# Designing a minibinder against an AraC effector-binding domain

The target is an AraC effector-binding domain-containing protein from Falsigemmobacter, and the sequence used here may be just one domain of it.

Target sequence: MYPVRVTTLETQPMLLMPWTGPYAEVEKGFEKLEEILAGARVFAPEVEAIVGIYLDDPSTTPPADQRADLGVLMSEILAAPEGMTPAELSPGRYAVLTHKGGFDSLMKAWCWFYEDWMPGSGEQIDDSRKPFELYADSMEPGIQPDDAEILICVPVAG

Starting binder, 85 residues: SIERLEQNLINFYSGLGRFSPNRIVLSATYLIEDLEEVDLSDLSKEALEAAFESFKVARDYAEGEDRERIQKMIDKIEAVLDAMN

This is the structural model for those sequences.
């Protein structure tokens, strides 16, 4: 059982790095993202959050073929670094789940969201937009992995 | 350019509380590479102060050769800042 709210998100610039590999190992993808961002000297105040967009269904896609876009929400983008592509967060209504319990329980939160919450919610998934995660406080020093707050954002019709 | 380096140093400092320890150390090493290619006295006091404060934080997370390299740059920056009053 997780807190869920339905809200409207506004569009926002993003820089995205493609990542292929088992979602269970996506931490390696975020390490690579950190390397690219540090090398390109992409720092605050322009970076507002870390984002992960999961493009495949892990129940039907072999782990080695699973794709994600990993990146950052930006207040503005002047230029995209090598290895990254500018994009826009799709605006509209989202159901937003707040997860606190670290990376190991994140898959359970996704499963509960889709299998338990969504069917009883009265909401309908909008397949024209991709779901994503926001790492709202992962950039703060001293945050332990199990204490990090992750927002799971699923687009809904309306 | 010197102006771009100055802005990068200021931006790194501004985001310091939002970066992971690994990101802080890694970013500091890249910025030190940039600083090693310029005359530190050409940088603004604001940029040097930002570097001084942020690199002290990075040093505390760093180990081995990274820690030594960061400490050497801290010392150089401090000497330049002292000369500026």
């Amino acid at each position: 059982m997780y807190p869920v709210r339905v809200t409207t998100l506004e569009t926002q610039p993003m820089l995205l790095m493609p990542w292929t590999g088992p979602y269970a190992e996506v931490e390696k993808g975020f390490e690579k993202l950190e390397e690219i961002l540090a090398g390109a000297r992409v720092f605050a105040p322009e970076v507002e959050a870390i984002v992960g967009i999961y493009l495949d269904d892990p129940s039907t896609t072999p782990p080695a073929d699973q794709r994600a876009d990993l990146g950052v929400l930006m207040s503005e983008i002047l230029a995209a670094p090598e290895g990254m592509t500018p994009a826009e967060l799709s605006p509209g209504r989202y159901a937003v789940l707040t997860h606190k319990g670290g990376f190991d329980s994140l898959m359970k939160a996704w499963c509960w969201f889709y299998e338990d919450w969504m069917p009883g919610s009265g909401e309908q998934i909008d397949d024209s937009r991709k779901p994503f995660e926001l790492y709202a406080d992962s950039m703060e020093p001293g945050i332990q992995p199990d204490d990090a707050e992750i927002l799971i954002c699923v687009p809904v019709a309306g | 350019s010197i102006e771009r380096l100055e802005q990068n140093l200021i931006n790194f400092y501004s985001g310091l509380g939002r970066f992971s320890p690994n990101r802080i150390v890694l970013s500091a090493t890249y910025l030190i590479e940039d600083l090693e290619e310029v005359d530190l006295s050409d940088l603004s006091k604001e940029a040097l102060e930002a570097a001084f404060e942020s690199f002290k934080v990075a040093r505390d997370y760093a180990e081995g050769e990274d820690r030594e390299r960061i400490q050497k740059m801290i010392d150089k920056i401090e000497a330049v800042l002292d000369a500026m009053n």

The site on the target includes a helix bearing E31, E34, E35, L37 and A38, the loop from R41 to V47, two adjoining strand residues, and a second loop from D137 to G142. The binder meets it with helix 1, helix 2 and the loop between them.

Every structure and binding outcome here is computed, and none has been measured in an experiment. Each candidate carries one or more swaps in the binder and is compared with the parent, the best design up to that point.

## Helix 2 and the loop leading into it

Would trading the parent for the R23S candidate improve predicted binding? No, it's a lateral change. The binder's R23, in helix 2, lies against the target's E34 and L37 and hydrogen-bonds to the backbone of V42. Serine keeps only the E34 contact, which suggests that arginine's longer reach brings little net benefit. The parent stays.

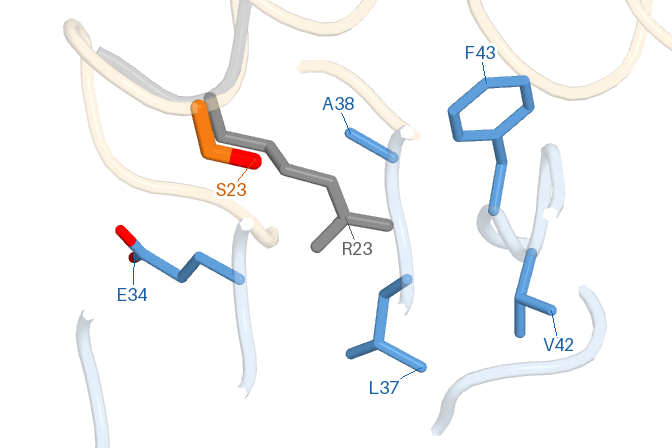
R23S near the target's E34, L37 and V42, with the old side chain in gray, the new one in orange and target residues in blue. In every panel, a dashed line is a polar contact in that particular model; some don't hold up in repeat predictions, and the text doesn't count them.

With F12L, G17P and F19W together, would the binder lose grip? Yes, its grip is predicted to loosen. In the parent, F12 of helix 1 and F19 of the loop both rest on the target's F43, while G17 grazes target residues M139 to P141. The candidate has no reliable modelled placement. Proline may constrain the loop or tryptophan may crowd it, but no single swap can be blamed, and all are dropped.

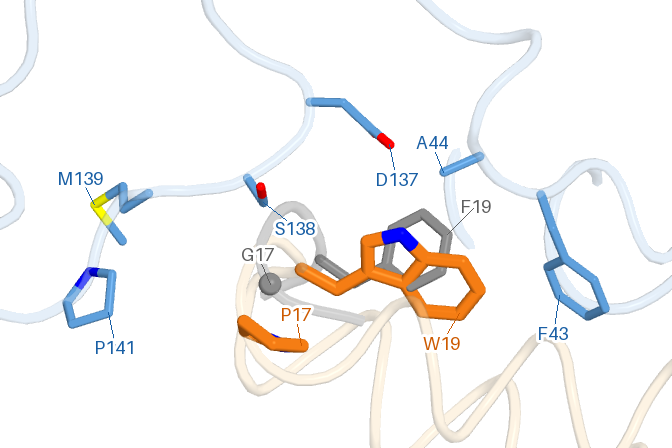
F19W and G17P, with the target's F43, A44, M139 and P141.

Is the binder worse after R23F? No, it is predicted to bind better. Phenylalanine gives up the hydrogen bond to the target's V42, keeps E34 and L37, and adds A38 and F43. A flat, nonpolar ring probably suits this largely hydrophobic patch. In the binder's loop, R18 also gains a hydrogen bond to the target's E48 backbone, and F19 reaches its A44. This candidate becomes the parent.

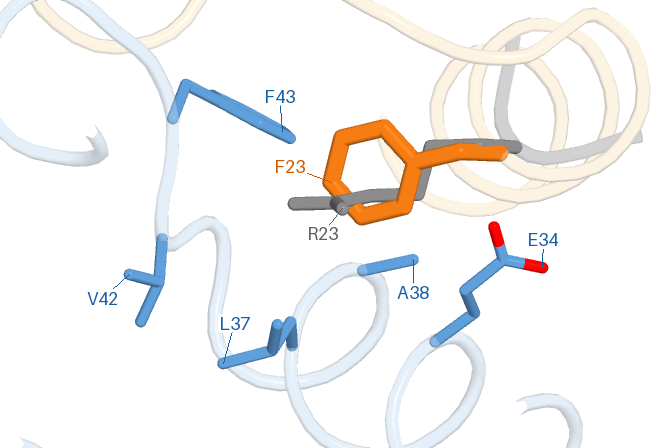
R23F beside the target's E34, L37, A38 and F43.

Would you expect P21E to help the binder engage the target? No, predicted engagement seems unaffected. P21, at the start of helix 2, only brushes the target's I143 and Q144, and glutamate finds no lasting partner. The binder's S20 gains a backbone hydrogen bond with the target's M139, while R18 stops leaning on that residue, perhaps an even trade. Proline stays.

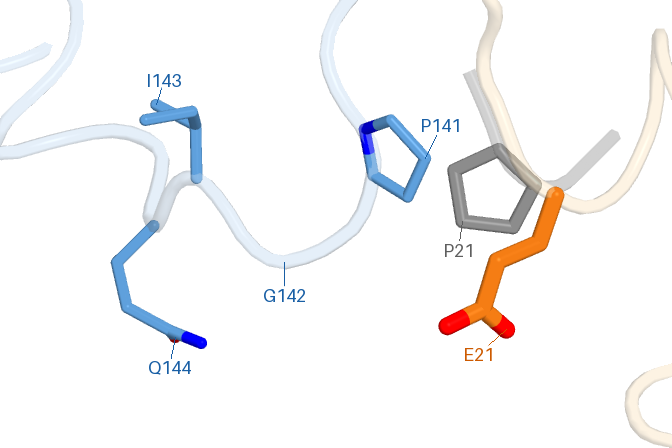
P21E near the target's P141, G142, I143 and Q144.

Would F19L be an upgrade on the parent? No, the prediction is a setback. The loop's F19 touches the target's F43, A44 and M139 and shares a backbone hydrogen bond with M139, which leucine merely skims. The binder's N11 also loses the target's F43, and R18 loses its bond to E48. These wider losses may reflect a shifted loop, and the swap is dropped.

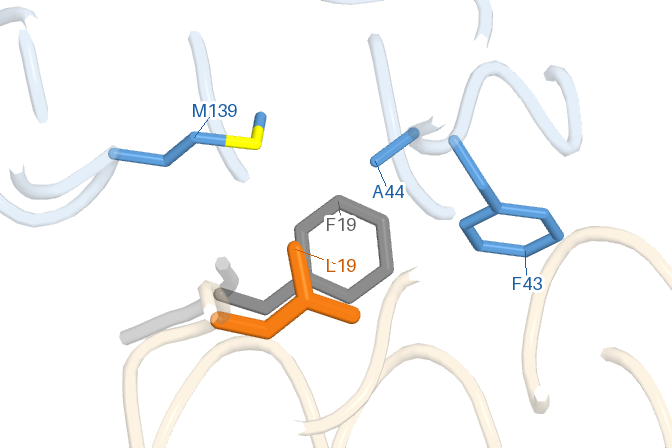
F19L with the target's F43, A44 and M139.

## The face of helix 2

Would S14L, F23L and L31Q together weaken the binder's hold? Yes, the modelled hold is far weaker. In the parent, S14 of helix 1 grazes the target's A44 and P45, F23 covers the hydrophobic patch, and L31 of helix 2 touches the target's F43. The candidate cannot be placed with confidence, so the separate effects are unclear. None is kept.

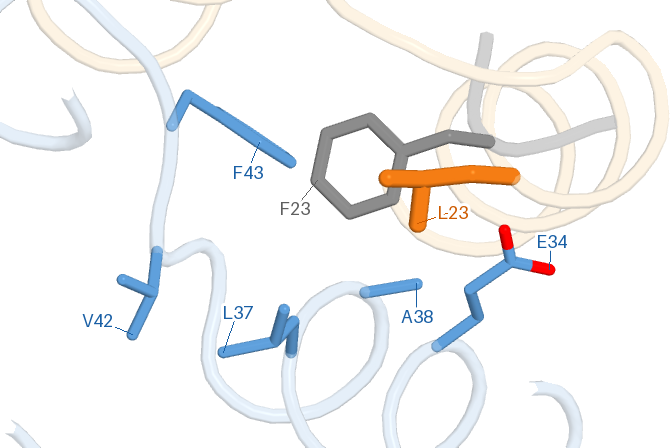
F23L among the target's E34, L37, A38, V42 and F43.

Does S27E make a worse binder? Yes, it is predicted to bind far worse. The small S27 of helix 2 sits against the target's F43, and with glutamate no dependable pose emerges. The likely cost is burying a negative charge beside an aromatic ring, on a target already rich in acids. The parent stands.

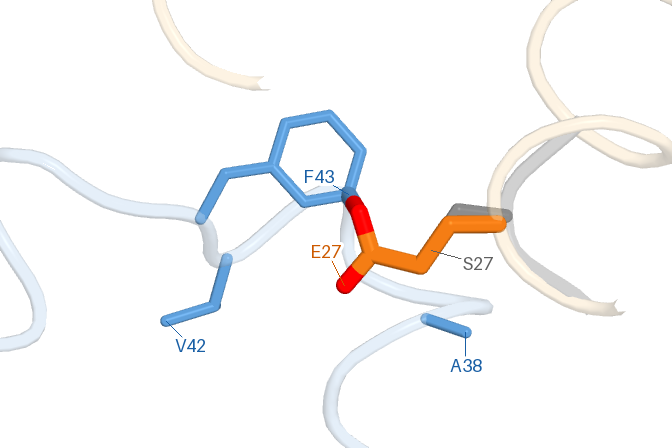
S27E near the target's A38, V42 and F43.

Should F23L alone help engagement? No, it is expected to hinder it greatly. Leucine still touches the target's E34 and A38 but loses L37 and F43. Being hydrophobic is apparently not enough here, and the ring's size and shape seem to matter. This swap could by itself account for the earlier result with S14L and L31Q. F23 stays.

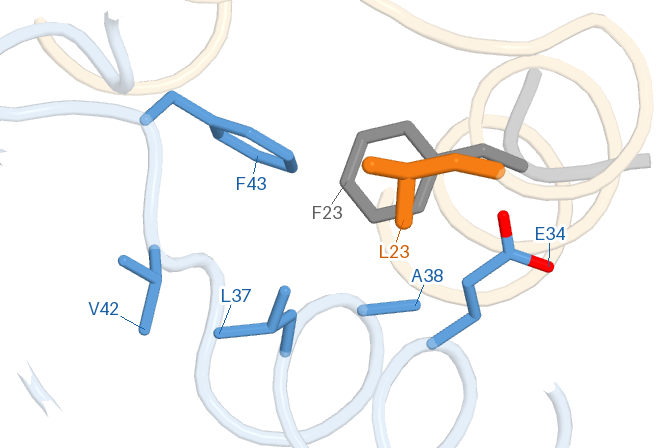
F23L on its own, facing the target's L37, A38 and F43.

## The loop and helix 1

Would replacing the parent with F19S improve the design? Yes, it's a predicted improvement. Serine gives up the ring's contacts with the target's F43 and A44 and the backbone bond to M139, keeping only a faint touch on M139. The contacts don't explain the gain. Unlike with leucine, no losses appear elsewhere, so a small polar residue may let the loop settle more comfortably. This is the new parent.

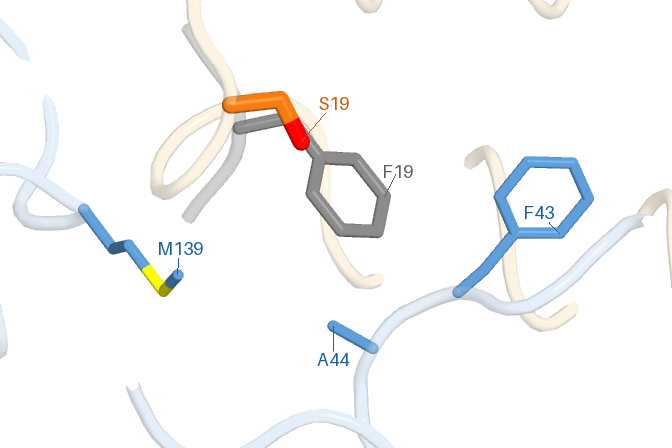
F19S beside the target's F43, A44 and M139.

Would N8Y cost the binder any grip? No, its computed grip stays about the same. Asparagine and tyrosine at this helix 1 position both lie against the target's R41, and the larger ring finds no new partner. The parent is unchanged.

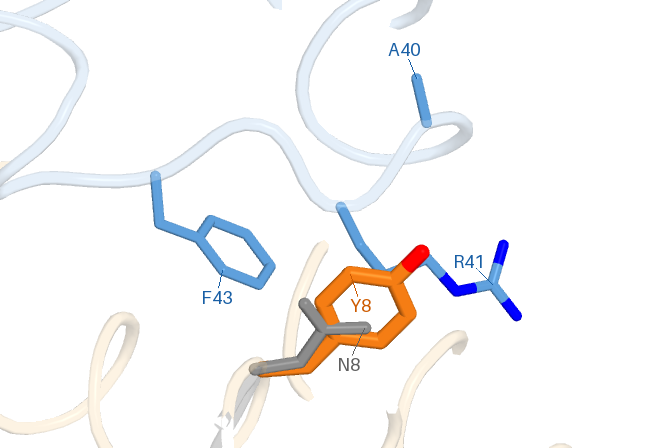
N8Y near the target's A40, R41 and F43.

Is binding poorer after N11F? Yes, it is predicted to be worse. N11 of helix 1 touches the target's F43 and P45. Phenylalanine lies along A44, P45 and E46 instead, while the binder's N8 picks up F43. The ring may be too bulky for asparagine's place beside F43, and its new contacts apparently don't compensate. Asparagine stays.

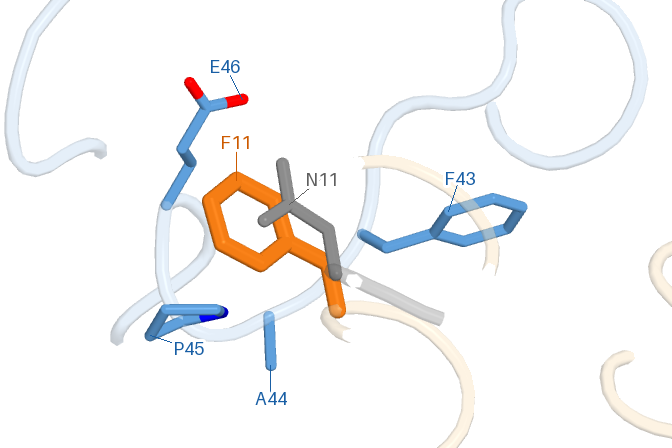
N11F alongside the target's F43, A44, P45 and E46.

Would you expect R18W, F23L and D34G to help? No, together they should hinder engagement severely. In the parent, the loop's R18 hydrogen-bonds to the target's backbone at V47, E48 and M139, F23 fills the hydrophobic patch, and D34 of helix 2 forms a salt bridge with the target's R41. The candidate has no trustworthy pose. Since F23L is so costly alone, this says little about the other swaps, and all are discarded.

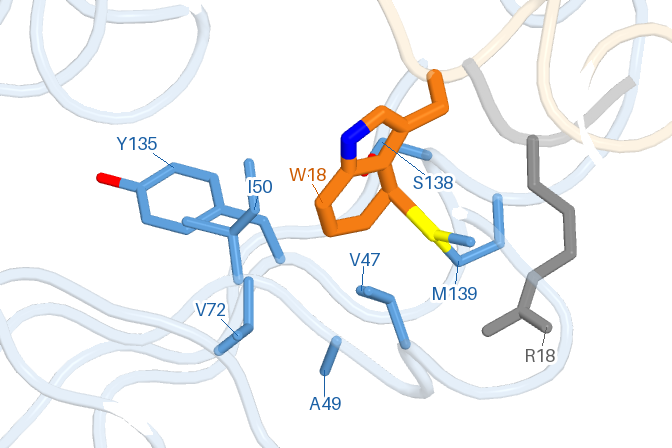
R18W near the target's V47, A49, Y135 and M139.

## Where helix 2 meets the target's helix

Would a candidate with N8Y, N22R and S27L improve on the parent? Yes, the prediction is an improvement. In helix 2, N22 hydrogen-bonds to the target's E34, whereas arginine forms salt bridges with E34 and E35 and lies along E31, bonding to its backbone. L27 keeps serine's contact with the target's F43 and adds A38, and Y8 now touches F43 as well as R41. The binder's L26 gains the target's E34, while its F12 and L31 leave F43.

A positive charge among glutamates and a nonpolar side chain beside F43 both make chemical sense. N8Y alone makes little difference, but the credit cannot be divided from this candidate. All three swaps pass into the new parent.

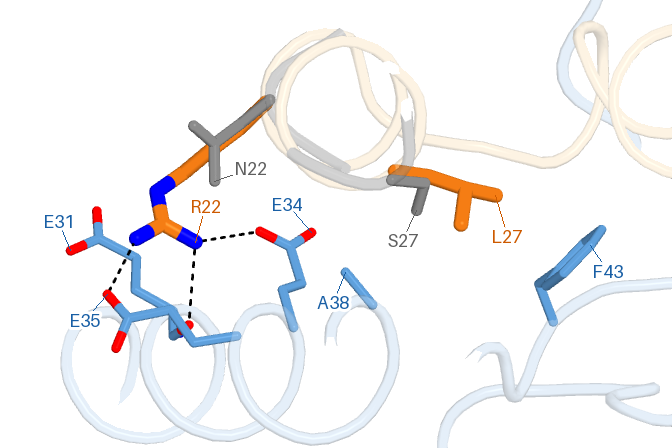
N22R and S27L with the target's E31, E34, E35, A38 and F43.

Would N11R, F23V and D34W loosen the binder's grip? Yes, the predicted grip is far looser. They replace the asparagine beside the target's F43 and P45, the ring on the hydrophobic patch, and the acid paired with the target's R41. No convincing placement remains. Valine is even smaller than leucine, making F23V a plausible cause, though it is not tested alone. None is carried forward.

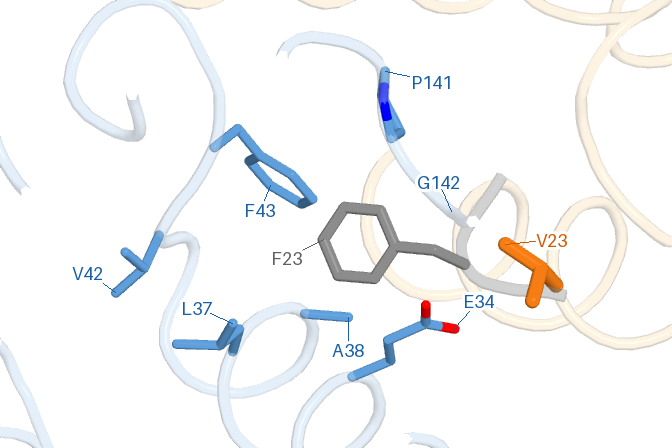
F23V near the target's E34, L37, A38 and F43.

Is the binder worse off with R22Q? Yes, it is modelled to bind worse. Glutamine loses the salt bridges and the hold on the target's E31, and only just reaches E34. The binder's L26 loses its contact with E34 too. Arginine's charge and length both seem useful against this acidic helix, so it stays.

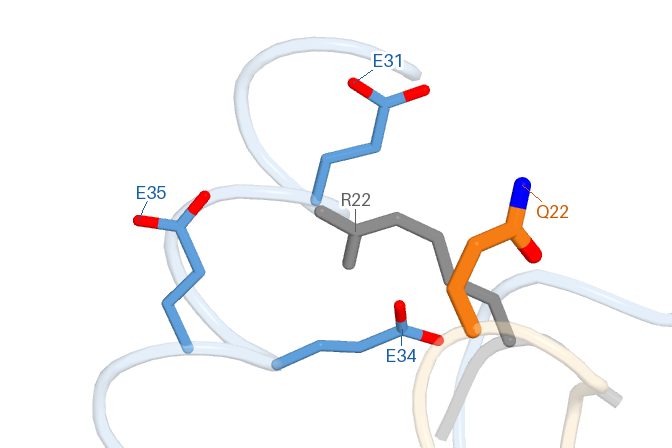
R22Q opposite the target's E31, E34 and E35.

## The interface as a whole

The best design carries N8Y, F19S, N22R, R23F and S27L. It is predicted to bind far better than the starting binder, with a confidently modelled interface.

Final sequence: SIERLEQYLINFYSGLGRSSPRFIVLLATYLIEDLEEVDLSDLSKEALEAAFESFKVARDYAEGEDRERIQKMIDKIEAVLDAMN

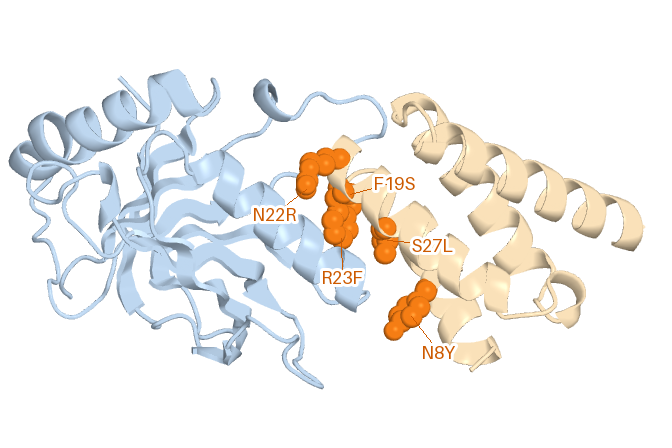
The final complex, with the target in pale blue, the binder in pale orange and the side chains that differ from the start as orange spheres.

The predictions favor a hydrophobic center with charged partners around it. Binder position 23 does best with phenylalanine, spanning the target's L37, A38 and F43, and position 27 accommodates leucine beside it. Position 22 favors arginine against the target's E31, E34 and E35. Serine is preferred at loop position 19, while positions 8 and 21 tolerate the swaps tried.

The binder's R18 bonds to the target's backbone, and its Y30 and D34 hold the target's R41. These contacts persist from start to finish, although none is tested alone. The predictions argue against a smaller aliphatic side chain at binder position 23, an acid at 27, glutamine at 22, leucine at 19 and phenylalanine at 11.